The target is the helicase ATP-binding domain of the hepatitis C virus genotype 1a genome polyprotein.

Target sequence: PVVPQSFQVAHLHAPTGSGKSTKVPAAYAAQGYKVLVLNPSVAATLGFGAYMSKAHGIDPNIRTGVRTITTGSPITYSTYGKFLADGGCSGGAYDIIICDECHSTDATSILGIGTVLDQAETAGARLVVLATATPPGSVTVPHPNIEEVALST

Starting minibinder: MRDREAKPARRLLEAIERIEDNLDRIVERFVEFINPGMSPEDRRRFLSERVEPYREQFRDLKRELRAELR

Here is the predicted structure of the unmutated complex.
């Protein structure tokens, strides 16, 4: 995969299971880049760790509110909540930041993604990837029943 | 007395203060890239319904963290 010479934000629309949160980080890491992958779900974040070990022979760093594992890998999987508690982009230096499920409607994901978009360039990142299986045009304006909408996805 | 183990509380306080100081810009960056067609009215509603509830939580947590650091 191509890493731009100057800071860019890219949209990645790829179905679940396409490798957007596994194969893509692995490919960048193979090129020597440090990669941060953010996800709203603790379960998904932990699951990526197990998958990367089995499928790619990589034991990534894991950062969640319930478990933190430091392996020294160029790849880190973190929840948005843990990312914010760690101080956002000031909590670590990454070349590439992948914001998975970027159309999530919960406040922690909104704040995390917004923080990445606000801080990543200054923190030295070269690329922010906004990743989702849902096209951008399907993100709805918040409804009074925000919790119901979030649960439906 | 402060030492390196007291730094987690200081780091968290600084993170909260950065978010609060930049809240409008953080949400604006999110909307700009994720839903650029959102009207000003919808943006205000989005902020009030999704992010404003954190302001009270931030105030209480900052008070607690500042007391711990004194």
């Amino acid at each position: 995969p191509v890493v731009p010479q100057s800071f860019q934000v890219a949209h990645l629309h790829a179905p679940t299971g396409s490798g957007k949160s596994t194969k893509v980080p692995a490919a960048y890491a193979a090129q020597g880049y440090k990669v941060l992958v953010l996800n709203p779900s603790v379960a998904a974040t932990l699951g990526f760790g197990a998958y990367m070990s089995k499928a790619h022979g990589i034991d990534p760093n894991i950062r969640t509110g319930v478990r933190t594992i430091t392996t020294g890998s160029p790849i880190t999987y973190s929840t948005y909540g843990k990312f914010l508690a760690d101080g956002g982009c000031s909590g670590g230096a990454y070349d590439i930041i992948i914001c998975d499920e970027c159309h999530s409607t919960d406040a922690t994901s909104i704040l995390g993604i917004g923080t990445v978009l606000d801080q990543a360039e200054t923190a030295g990142a070269r690329l922010v990837v906004l990743a989702t299986a849902t096209p951008p045009g399907s993100v709805t304006v918040p409804h009074p029943n925000i919790e119901e909408v979030a649960l439906s996805t | 007395m402060r030492d390196r183990e007291a730094k987690p509380a200081r780091r968290l306080l600084e993170a909260i203060e950065r978010i609060e100081d930049n809240l409008d810009r953080i949400v604006e960056r999110f909307v700009e890239f994720i839903n650029p067609g959102m009207s000003p009215e919808d943006r205000r509603r989005f902020l009030s319904e999704r992010v404003e509830p954190y302001r009270e939580q931030f105030r209480d947590l900052k008070r607690e963290l500042r007391a711990e650091l004194r």

All structures here are computed, and each edit's effect is inferred from a predicted interface rather than measured.

## Candidate 1

What does Ile19Ala do in the binder's first helix? Computed binding goes down sharply. Ile19 rests against the target's Leu84 and Leu111, whereas the alanine version cannot be placed with confidence. A lone methyl group probably cannot fill this hydrophobic spot. The starting design remains the parent, the best design so far.

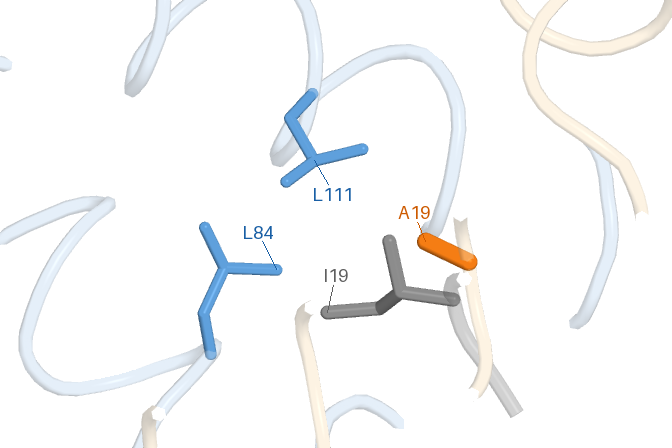
Ile19Ala beside the target's Leu84 and Leu111, with the old side chain gray, the new one orange and target residues blue. In every panel, a dashed line is a polar contact in that particular model; the discussion ignores those that don't recur across predictions.

## Candidate 2

How does Leu12Ile/Phe30Tyr/Ile34Phe fare? The predicted effect is negative. In the parent, Leu12 meets the target's Ala85, Phe30 its Ile110 and Ile113, and Ile34 its Cys102 and His103. The candidate has no reliable pose, and no single edit can be blamed.

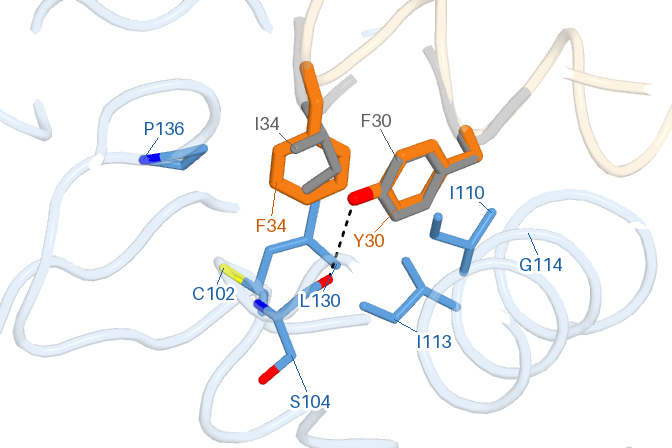
Ile34Phe and Phe30Tyr near the target's Cys102, Ile110 and Ile113.

## Candidate 3

What about Phe30His/Ile34Phe/Asp42Phe? Computed binding falls steeply, and the pose becomes uncertain. Histidine brings polarity to a position facing the target's Ile110 and Ile113, while phenylalanine adds bulk at 34. Asp42, in the binder's second helix, has no lasting target contact to lose. The effects cannot be separated, and the parent stays.

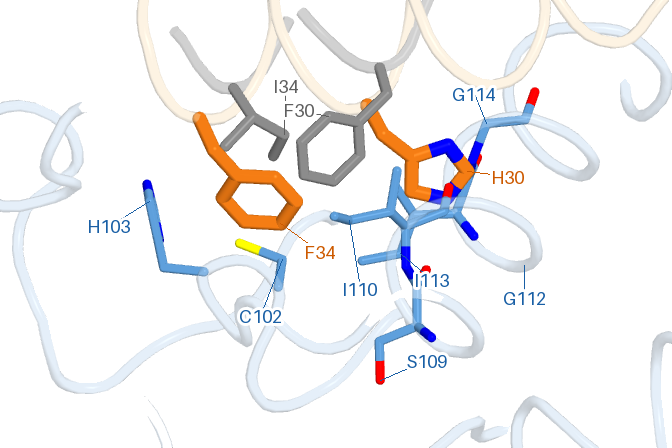
Ile34Phe and Phe30His laid onto the parent's pose, near the target's Cys102, His103, Ile110 and Ile113.

## Candidate 4

Does Ala15Ile/Ile19Ala/Ile34Leu change the prediction? The effect is strongly negative, with no dependable pose. The parent's Ala15 only grazes the target's Leu84. Since Ile19Ala alone causes a large drop, this says little about the other edits.

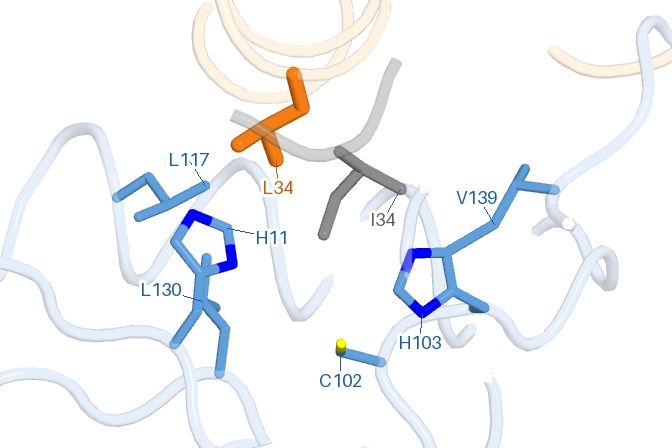
Ile34Leu laid onto the parent's pose, near the target's Cys102, His103 and Leu130.

## Candidate 5

What follows from Ala15Gly/Leu61Asn? Computed binding goes up, and this becomes the parent. Gly15 lightly brushes the target's Gly87 and Ser90, while binder position 61 holds no steady contact before or after. The binder's Leu12 gains the target's Asp86, and Ile19 gains Gly87 and Thr115, though Arg50 stops packing against Thr105. Losing a methyl at 15 may let the helix settle against this target loop.

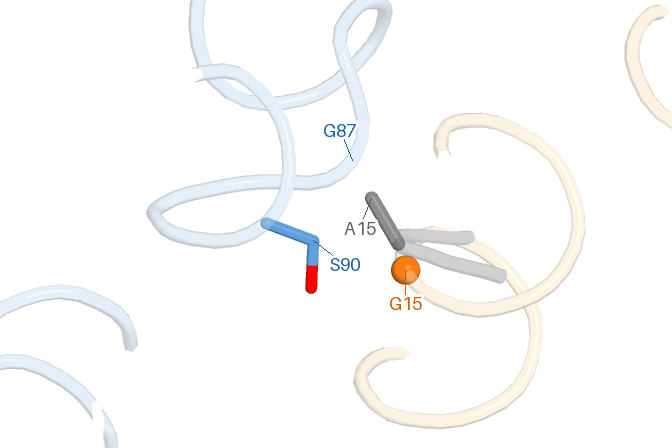
Ala15Gly near the target's Gly87 and Ser90, with the old binder laid onto the new pose.

## Candidate 6

What happens with the reversal Gly15Ala? The predicted effect is negative. Alanine presses against the target's Gly87, and the binder's Phe46 loses the target's Ala107. Because Asn61 is unchanged, this isolates a benefit of glycine, probably a closer fit to the loop. Gly15 stays.

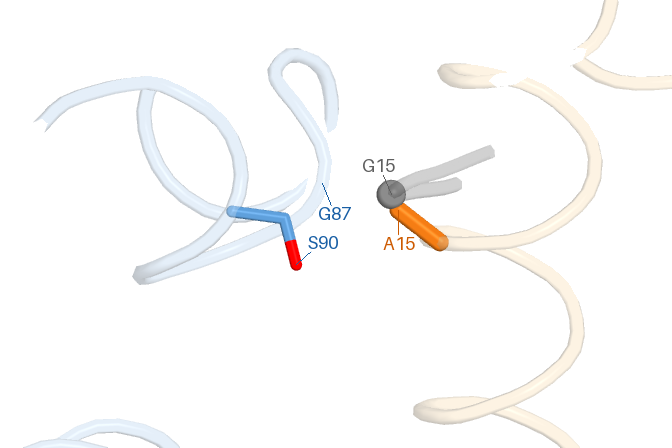
Gly15Ala beside the target's Gly87 and Ser90.

## Candidate 7

How does Tyr54Asn play out in the second helix? Computed binding drops a long way. The binder's Tyr54 lies against the target's Leu84, Thr108 and Leu111 and hydrogen-bonds to Thr108. With asparagine the pose is uncertain, suggesting that this parent relies on the ring's packing.

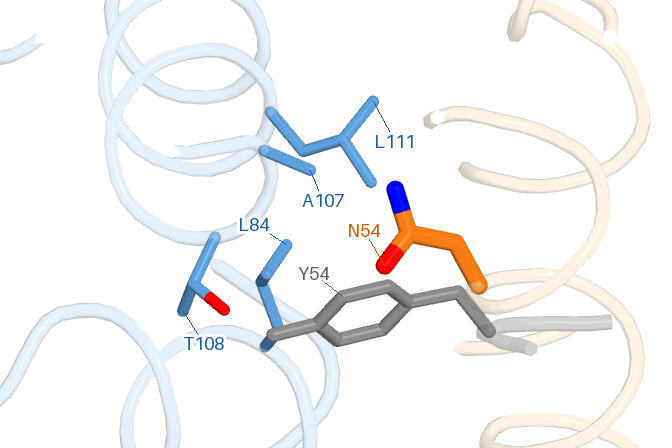
Tyr54Asn laid onto the parent's pose, near the target's Leu84, Ala107, Thr108 and Leu111.

## Candidate 8

What does Leu12Phe bring? The predicted effect is large and positive, so the edit is carried forward. Both side chains contact the target's Asp86. The binder's Ile16 gains the target's Ala85, while Phe46 loses Ala107. The flat ring may cover the loop better, though the contacts hardly explain so large a gain.

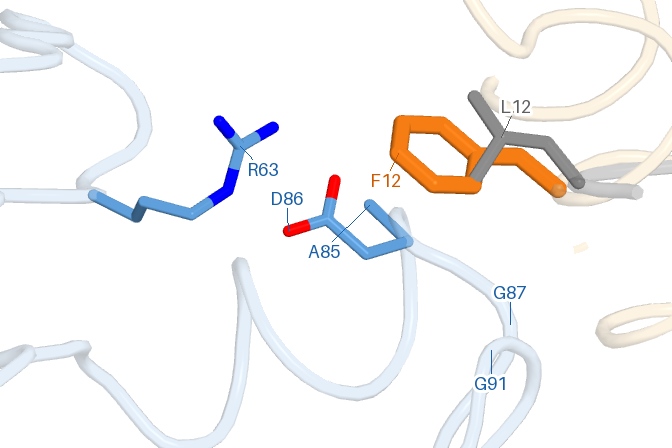
Leu12Phe near the target's Ala85, Asp86 and Gly87.

## Candidate 9

Where does Ile16Leu/Phe30Tyr lead? Computed binding goes down. The binder's Leu16 keeps the target's Ala85 and adds Gly87, and Tyr30 meets Ile110 and Ile113 just as phenylalanine does. These contacts do not account for the decline, and neither edit is kept.

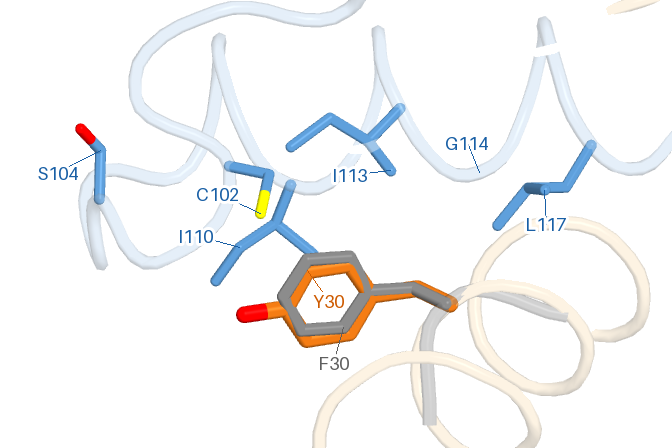
Phe30Tyr near the target's Ile110 and Ile113.

## Candidate 10

And Phe12Ile? The predicted effect is negative. Isoleucine still touches the target's Asp86. The binder's Tyr54 picks up Ala107 and a hydrogen bond to Thr108, while Arg11 loses Ser90. In this parent, the ring seems to suit the loop better than a smaller, branched side chain, so Phe12 remains.

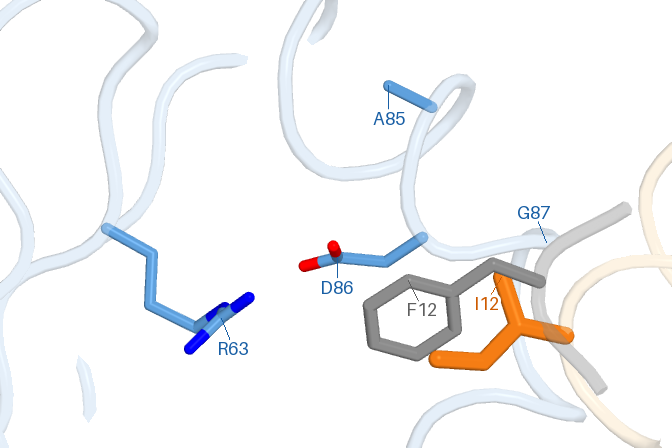
Phe12Ile near the target's Ala85, Asp86 and Gly87.

## Candidate 11

What does Tyr54Asn do with Phe12 present? Again computed binding falls sharply. Tyrosine covers the target's Leu84, Thr108 and Leu111, and the asparagine candidate finds no trustworthy pose. The parent is unchanged.

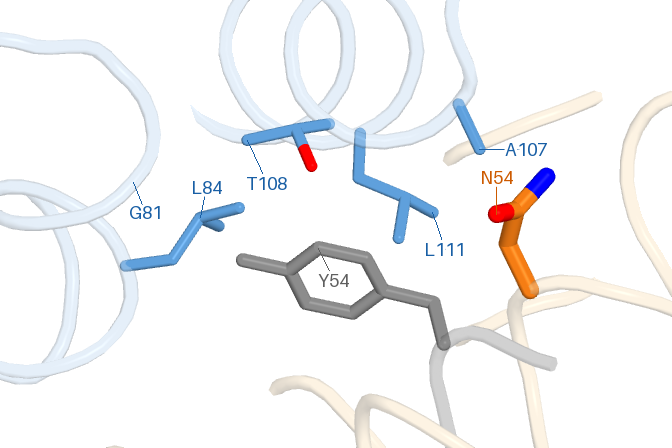
Tyr54Asn near the target's Leu84, Thr108 and Leu111.

## Candidate 12

How does Ile34Phe behave alone? The predicted effect is strongly negative. Phenylalanine keeps isoleucine's contacts with the target's Cys102 and Leu130 and adds Ile113, but the binder's Ile26 loses Leu111. The ring may be too bulky, disturbing packing farther along the helix. It could also have contributed to the losses in candidates 2 and 3.

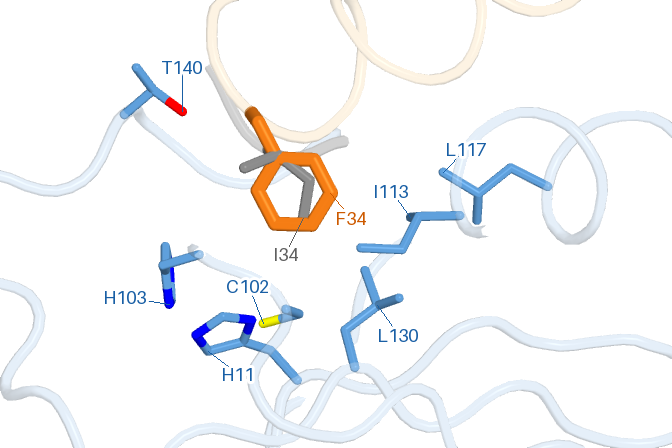
Ile34Phe among the target's Cys102, Ile113 and Leu130.

## Candidate 13

What comes of Arg18Trp? Computed binding goes far down, leaving the pose in doubt. The binder's Arg18 only skims the target's Ser90 and Gln119. This polar edge may accommodate a flexible, charged side chain more readily than a rigid indole, and arginine is retained.

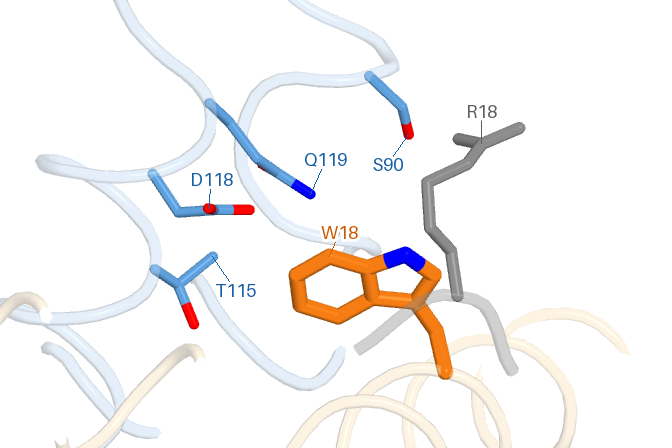
Arg18Trp near the target's Ser90 and Gln119.

## Candidate 14

Does Pro8Glu matter? The predicted effect is positive, making this the new parent. Neither residue holds a steady target contact, so the interface offers no explanation. Replacing proline restores a backbone hydrogen-bond donor, which may steady the binder's first helix.

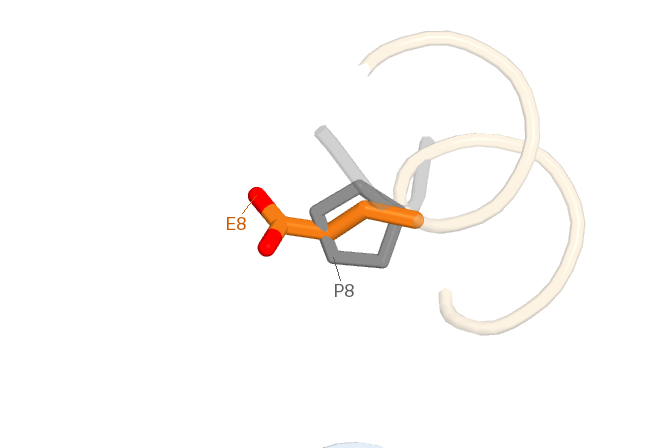
Pro8Glu, with no target residue close enough to be drawn.

## Candidate 15

How does Tyr54Asn fare alongside Glu8? Computed binding once more drops heavily. Tyr54 sits against the target's Leu84, Thr108 and Leu111, and without it the binder cannot be reliably positioned. The edit is set aside.

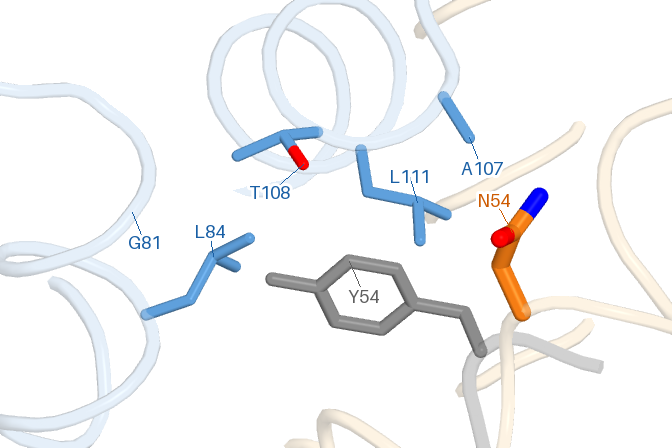
Tyr54Asn laid onto the parent's pose, near the target's Leu84, Thr108 and Leu111.

## Candidate 16

What is the result of Phe12Ile/Phe30Tyr/Tyr54Asn? Computed binding goes up, and all three edits enter the parent. Ile12 keeps the target's Asp86 but gives up Gly91, and Tyr30 keeps Ile110 and Ile113. Asn54 hydrogen-bonds to Thr108 and touches Leu111, but no longer reaches Leu84. Meanwhile the binder's Phe58 gains Leu84, and its Phe46 gains Leu111. The binder's Ile16 and Asn61 lose Ala85, and Arg18 loses a hydrogen bond to Ser90.

The second-helix phenylalanines may take over the packing that Tyr54 supplied. Phe12Ile and Tyr54Asn are each unfavorable alone, and Phe30Tyr has appeared only in losing combinations until now, so the gain belongs to the set.

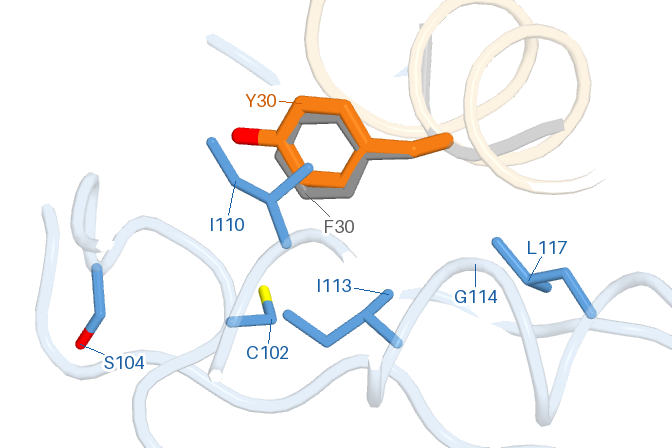
Phe30Tyr near the target's Ile110, Ile113 and Gly114.

## Candidate 17

What does Arg29Phe do? Its predicted effect is strongly negative. Both residues lie against the target's Leu117 and Asp118, but the binder's Arg25 and Ile26 lose packing with Asp118, and Phe46 loses Leu111. Arg18 regains its hydrogen bond to Ser90. A positive side chain probably suits acidic Asp118 better than a neutral ring, and Arg29 stays.

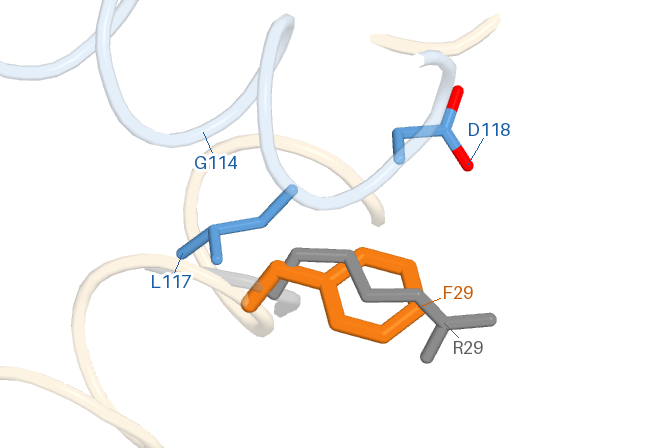
Arg29Phe beside the target's Leu117 and Asp118.

## Candidate 18

How about Arg25Tyr/Arg50Lys? Computed binding goes down by a wide margin. Tyr25 still touches the target's Asp118 but cannot form arginine's salt bridge. Lys50 loses the hydrogen bond to the Thr105 backbone and merely grazes Ala107. The binder's Arg29 also loses Leu117, and Phe46 loses Ala107 and Leu111. Either edit could be responsible, and both are dropped.

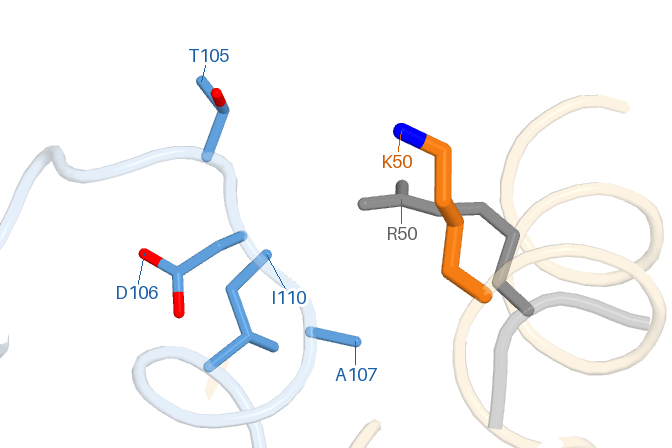
Arg50Lys near the target's Thr105 and Ala107.

## Candidate 19

What changes with Arg11Gln/Leu23Ile? Computed binding is essentially level, so the parent stays. Arg11 brushes the target's Ser90 and Gly91, and glutamine brushes only Ser90. Either residue at 23 just reaches Leu111, which the binder's Phe46 loses. Such marginal positions appear to tolerate these modest swaps.

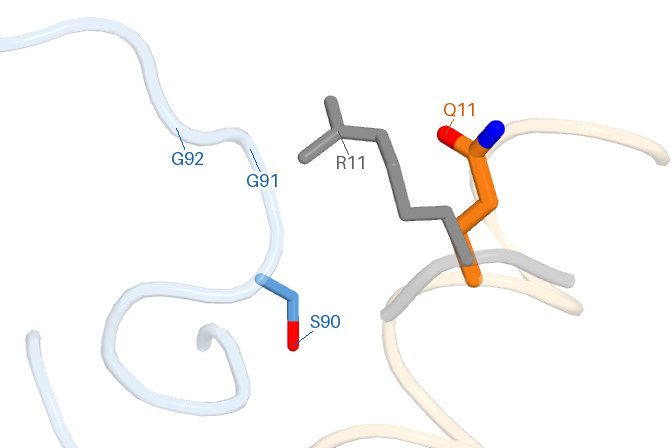
Arg11Gln near the target's Ser90 and Gly91.

## What the predictions favor

The best design is candidate 16, with a confidently modelled interface and computed binding far above the start. Relative to the starting sequence, it carries Pro8Glu/Leu12Ile/Ala15Gly/Phe30Tyr/Tyr54Asn/Leu61Asn.

Final sequence: MRDREAKEARRILEGIERIEDNLDRIVERYVEFINPGMSPEDRRRFLSERVEPNREQFRDNKRELRAELR

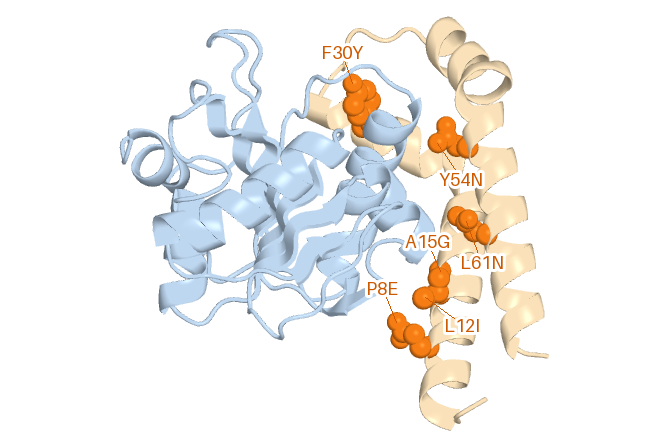
The whole final complex, with the target pale blue, the binder pale orange and side chains that differ from the start as orange spheres.

The predictions favor hydrophobic coverage of the target's Leu84, Ile110, Leu111, Ile113 and Leu117. The binder's first helix supplies Ile19, Ile26, an aromatic residue at 30 and Phe33, and its second supplies Phe46, Val51 and Phe58. Binder position 34 does better with isoleucine than with a ring against the target's Cys102 and Leu130.

Around that patch, the favored design places Arg25 and Arg29 by the target's Asp118, Arg50 at the Thr105 backbone, and a hydrogen-bonding side chain at 54 by Thr108. Glycine at binder position 15 suits the target's Gly87 loop, and glutamate is preferred to proline at 8.

Edits to avoid are alanine at 19 or 15, tryptophan at 18, phenylalanine at 29 or 34, and Arg25Tyr/Arg50Lys together. Positions 12 and 54 depend on context: the predictions prefer phenylalanine and tyrosine there when each is edited alone, and favor Ile12 and Asn54 only in combination with each other and Tyr30.